The target was a polyketide cyclase / dehydrase and lipid transport protein from Rhodococcus, or possibly one domain of it.

Target sequence: MLNETWPDQYHRMQRSLTRLRNGVHAEAPEARDALYHFWQDAWHLRDWIIAPPSPKHLDQDTLQLFKQSVALGACRDIANGVKHLHLNRGKSWTASGDYAEVTGQSVVVNMPRIEAVVNWSTGEMLLNESAGDSSIRYSWTVRVNGEHVDAVELAGQAVADWDLWLAARDMH

Starting nanobody (VHH), numbered sequentially rather than by an antibody scheme: QVQLQESGGGLVQAGGSLRLSCAASGSISTHARMGWYRQAPGKQREFVAISLGEDPVYAGSVKGRFTISRDNAKNTVYLQMNSLEPEDTAVYYCNVNRLVRNYWGQGTQVTVSA

All structures and effects on binding here were computed rather than measured, and are at most reasonable guesses.

The first variant carried L99I in the binder's CDR3, where the leucine had rested against the target's V70, E147 and V149. The predicted result for binding was parity with the starting design, which stayed the running best. The isoleucine kept those neighbours and also reached the target's V144. This valine-rich patch apparently accepted either of two aliphatic side chains of equal size.

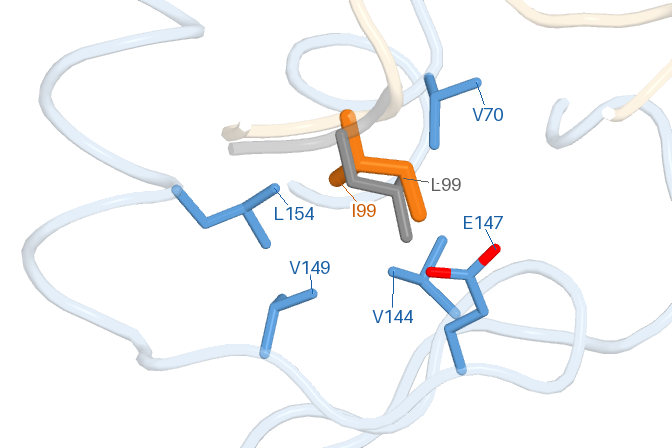
L99I near the target's V70, V144, E147 and V149, with the old side chain in gray, the new one in orange and target residues in blue. Dashes in these pictures mark polar contacts in a single prediction; the description keeps to bonds found in a majority of the models.

Next came R33L in CDR1 with E54I in CDR2. The binder's R33 had formed a salt bridge with the target's D161 and lain against L164, while its E54 had only grazed the target's Q68. Predicted binding deteriorated sharply, and the pair was dropped. The variant could not be placed reliably on the target. Replacing two charged residues with greasy ones may have suited these polar surroundings poorly, but neither substitution could be blamed individually.

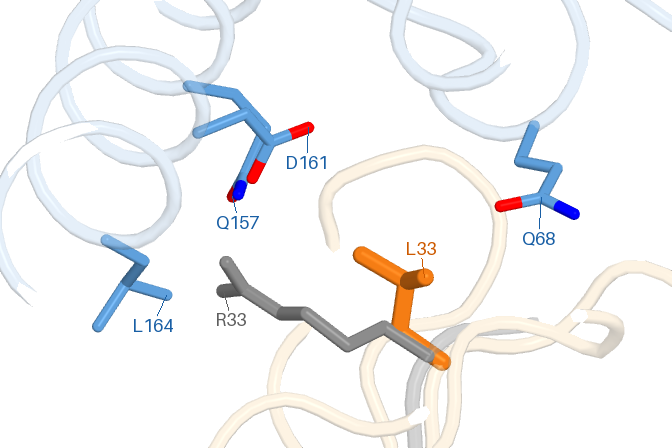
R33L, with the variant laid onto the earlier design's pose, near the target's Q68, Q157, D161 and L164.

R33G was then combined with L99V, changing the arginine paired with the target's D161 and the leucine beside V70 and V149. The variant was predicted to underperform the running best and was set aside. Its position on the target was uncertain. Glycine could have loosened CDR1, or the shorter valine could have underfilled the hydrophobic patch.

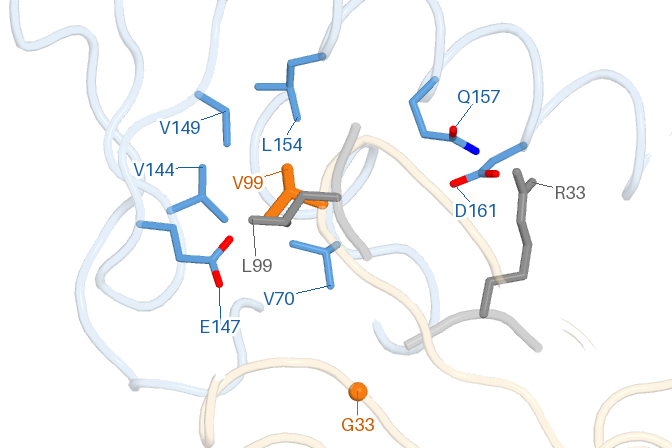
L99V and R33G, with the target's V70, V144, E147, V149, Q157 and D161.

The following variant joined L52A to L99D. The binder's L52, in CDR2, had just brushed the target's L65 and Q68, and L99 had sat against V70, E147 and V149. Interaction with the target was computed to be disfavoured, so neither substitution was kept. No dependable binding mode emerged. An aspartate among valines and next to the target's E147 would plausibly suffer both desolvation and charge repulsion, although the smaller residue at 52 may also have mattered.

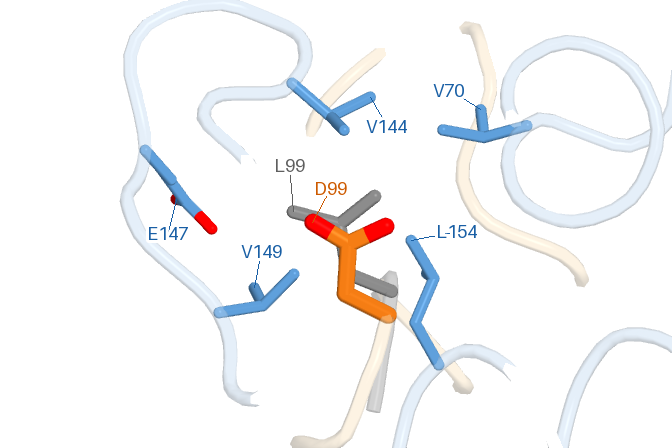
L99D, with the variant laid onto the earlier design's pose, near the target's V70, V144, E147 and V149.

D55A and L99Y together replaced a CDR2 aspartate in marginal contact with the target's Q64 and Q68, and the same CDR3 leucine. The combination was predicted to be unfavorable for binding and went no further. The model could not settle on an interface. Tyrosine may have been too bulky for the leucine's site, with the caveat that position 55 lost its polar group at the same time.

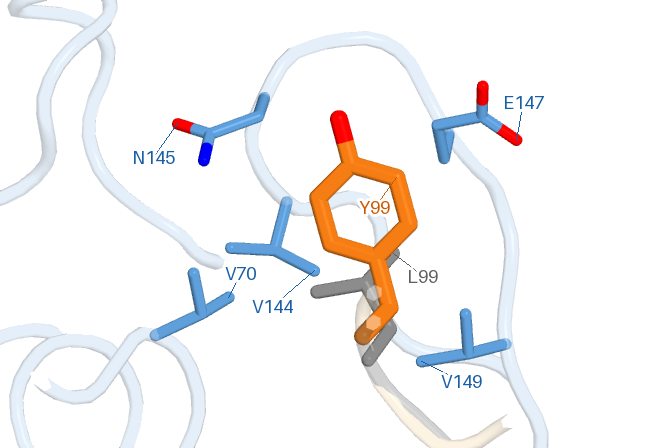
L99Y beside the target's V70, V144, N145, E147 and V149.

D55S changed only that aspartate at the fringe of the target's Q64 and Q68. For this binder, the substitution was roughly binding-neutral in the prediction, and the starting design remained the running best. The serine made a hydrogen bond to the target's R169, suggesting that a short polar group could find a partner there even without a charge.

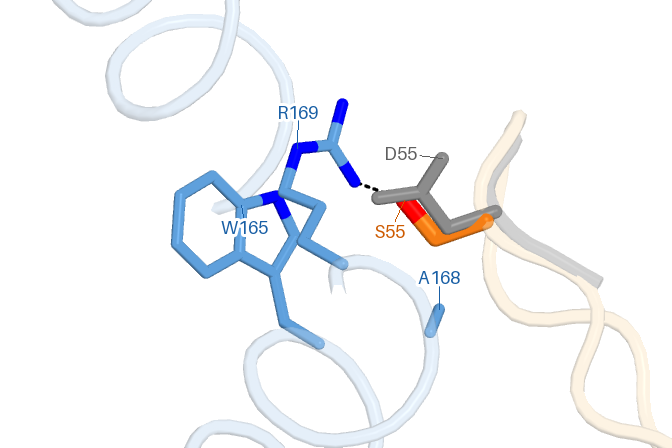
D55S, with the old binder laid onto the new pose, near the target's W165, A168 and R169.

A32N altered a CDR1 alanine that had no persistent contact with the target. The computed result was a gain in binding, and the variant became the running best. The asparagine had no stable partner on the target either, but the binder's L52 now leaned on the target's S69. The benefit was perhaps indirect, through the way the loops sat, since the contacts did not explain it well.

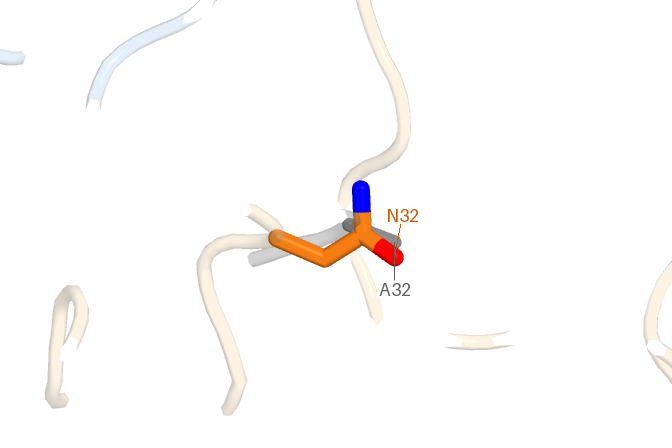
A32N, with no target residue close enough to be drawn.

D55E was made on this new background, in which the binder's D55 formed a salt bridge with the target's R169. Modelled binding deteriorated, and the aspartate was retained. The glutamate only skimmed the target's A168 and R169, while the binder's L52 lost its contact with S69 and its V57 lost one with A167. Because the charge was unchanged and serine had been tolerated, the extra length was the likely problem, perhaps nudging CDR2 out of place.

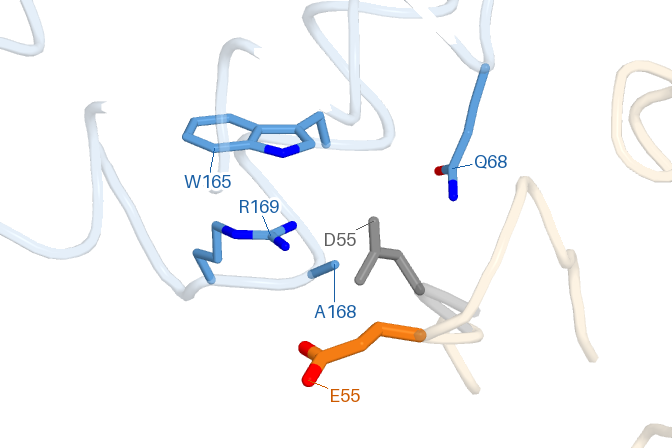
D55E near the target's Q68, W165, A168 and R169.

R98Y with L99S changed adjacent CDR3 residues: an arginine salt-bridged to the target's E147 and the leucine against V70, E147 and V149. The variant was predicted to underperform the running best by a wide margin and was discarded. It had no trustworthy placement on the target. Removing a charge pair and a hydrophobic contact together probably left this loop with too little to hold on to.

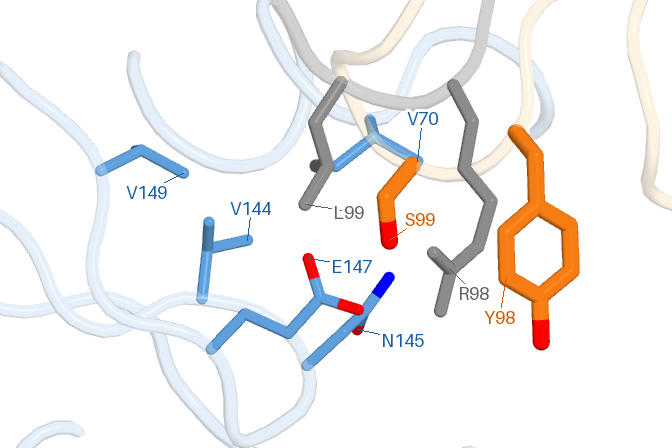
L99S and R98Y beside the target's V70, V144, N145, E147 and V149.

V100Q replaced the CDR3 valine nestled against the target's V149, E153 and L154. Interaction with the target was expected to be strongly disfavoured, so the valine stayed. The complex could no longer be modelled with confidence. As a lone substitution, this pointed directly at position 100, where a longer, polar amide presumably fitted badly against the target's valine and leucine.

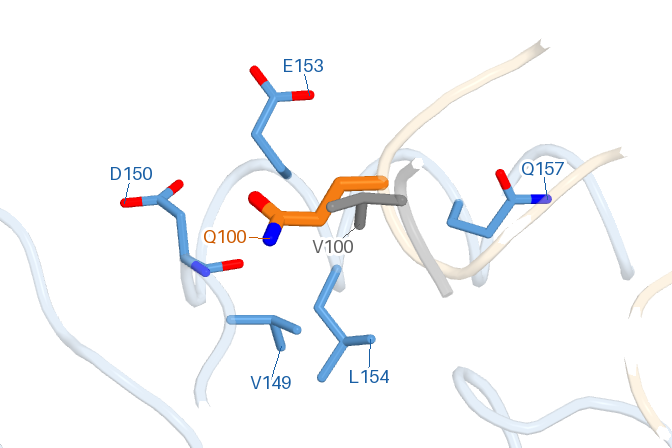
V100Q among the target's V149, D150, E153, L154 and Q157.

R98K and L99W returned to the binder's arginine at the target's E147 and the neighbouring leucine on the valine patch. The pair was computed to be highly unfavorable for binding and was not carried forward. The variant's orientation on the target was unresolved. Lysine preserved the positive charge, which cast suspicion on the large indole, but lysine also lacks arginine's reach and hydrogen-bonding geometry, so either could have contributed.

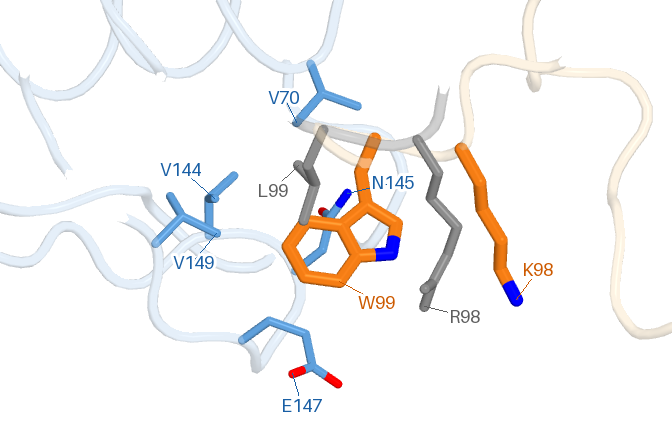
L99W and R98K beside the target's V70, V144, N145, E147 and V149.

L99F changed only the leucine touching the target's V70, E147 and V149. For this binder, it hindered predicted binding, and the running best was unchanged. The ring kept V70 and E147 but met the target's N145 in place of V149. Hydrophobicity alone was evidently not enough: the site seemed to prefer an aliphatic shape, in keeping with the tyrosine and tryptophan variants.

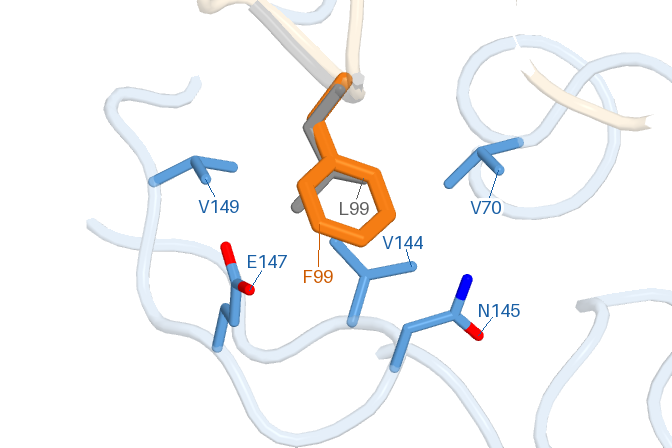
L99F beside the target's V70, V144, N145, E147 and V149.

P56L was then paired with L99I. The CDR2 proline had been in light contact with the target's A168, and L99 still lay on V70, E147 and V149. The predicted result was a gain over the running best, and both substitutions were carried forward. L56 still only grazed A168 and I99 kept the leucine's partners, but the binder's L52 now reached the target's L164. Since L99I had been about neutral on the starting design, releasing the proline's backbone constraint was a plausible cause, though P56L was never tried alone.

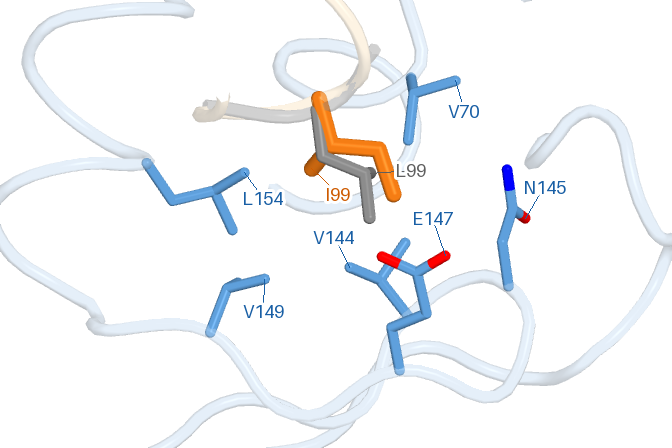
L99I near the target's V70, V144, E147, V149 and L154.

L52F enlarged a CDR2 leucine that by this point pressed against the target's Q68, D161 and L164. Modelled binding improved, making this variant the running best. The phenylalanine held those contacts and added the target's S69, although the binder's R33 lost contact with A160 and its V57 with A167. The broader ring probably filled the space between the target's helices more completely.

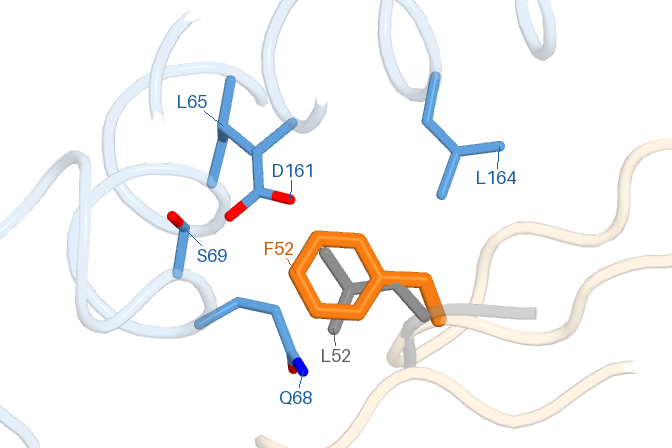
L52F among the target's L65, Q68, S69, D161 and L164.

R33S came with E54P. The binder's R33 still had its salt bridge to the target's D161 and its contact with L164, whereas E54 had no lasting contact. The variant was predicted to outperform the running best and replaced it. Neither new residue touched the target consistently, so the contacts did not account for the gain. Proline may have steadied the CDR2 turn, or serine may have left more room near the binder's F52. The salt bridge was dispensable on this background, so its loss need not have been what hurt the earlier R33L and R33G variants.

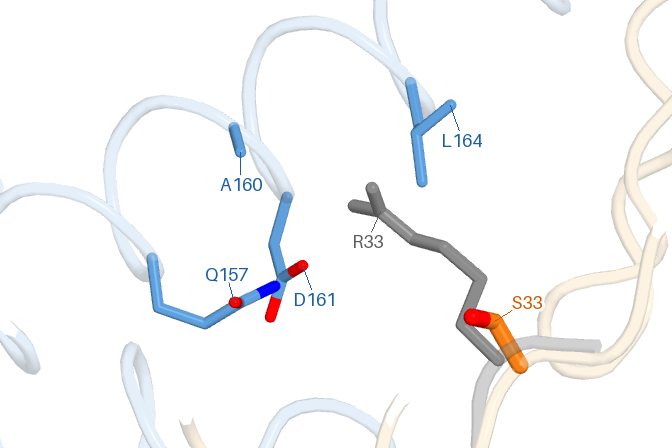
R33S near the target's Q157, A160, D161 and L164.

H31F was combined with D55S. The binder's H31, in CDR1, had hydrogen-bonded to the backbone of the target's K67 and Q68 and rested on A95, while D55 had lain against A168 and formed a salt bridge with R169. Interaction with the target was computed to be essentially unaffected, and the pair was not adopted. F31 made no lasting contact, and S55 hydrogen-bonded to R169. The binder's T30 lost its backbone hydrogen bond to Q68, and F52 lost S69. In exchange, the binder's N32 hydrogen-bonded to the target's D161, V57 regained A167, and R101 formed a salt bridge with E153. The gains and losses seemingly cancelled.

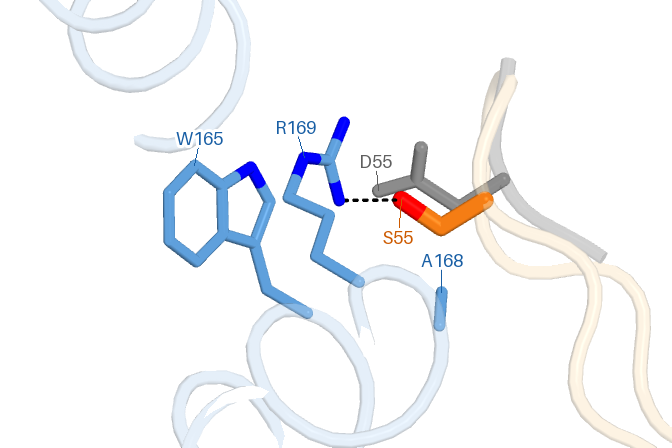
D55S near the target's W165, A168 and R169.

The best design overall carried A32N, R33S, L52F, E54P, P56L and L99I. It was predicted to bind far better than the starting nanobody, with a confidently modelled interface.

Final sequence: QVQLQESGGGLVQAGGSLRLSCAASGSISTHNSMGWYRQAPGKQREFVAISFGPDLVYAGSVKGRFTISRDNAKNTVYLQMNSLEPEDTAVYYCNVNRIVRNYWGQGTQVTVSA

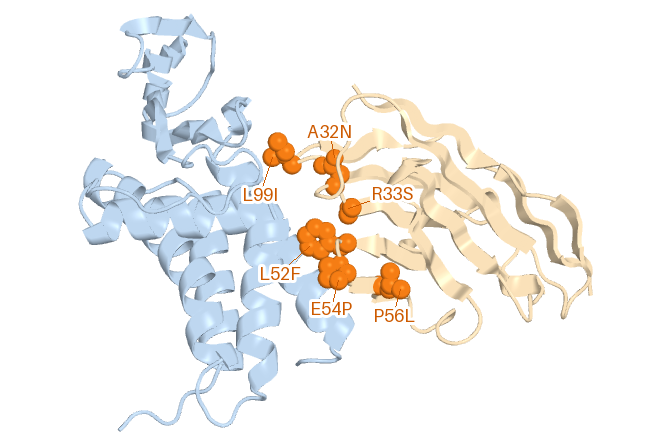
The whole final complex, with the target in pale blue, the binder in pale orange and the side chains that differ from the start as orange spheres.

The predictions favored a binder that covered two largely hydrophobic areas of the target. In CDR2, an aromatic F52 spanned the target's L65, Q68, S69, D161 and L164, supported by the aliphatic I50 on L164 and V57 on L164 and A168. In CDR3, they favored leucine or isoleucine at 99, against the target's V70, and a compact nonpolar V100 against V149, E153 and L154.

Polar contacts completed the interface. The binder's R98 paired with the target's E147 and its N97 with Q157, although neither was varied alone. Position 55 suited a short polar side chain, aspartate or serine, facing the target's R169. The binder's T30 and H31 hydrogen-bonded around the target's K67 and Q68, but those bonds appeared exchangeable for others, and arginine at 33 was not required. Binder positions 32, 54 and 56 changed in improved variants while making little or no contact, so loop shape probably mattered too.

The predictions argued most directly against glutamine at 100, glutamate at 55 and phenylalanine at 99. Larger aromatics and small or polar residues at 99, and replacements for R98, also looked best avoided, though that evidence came only from paired substitutions.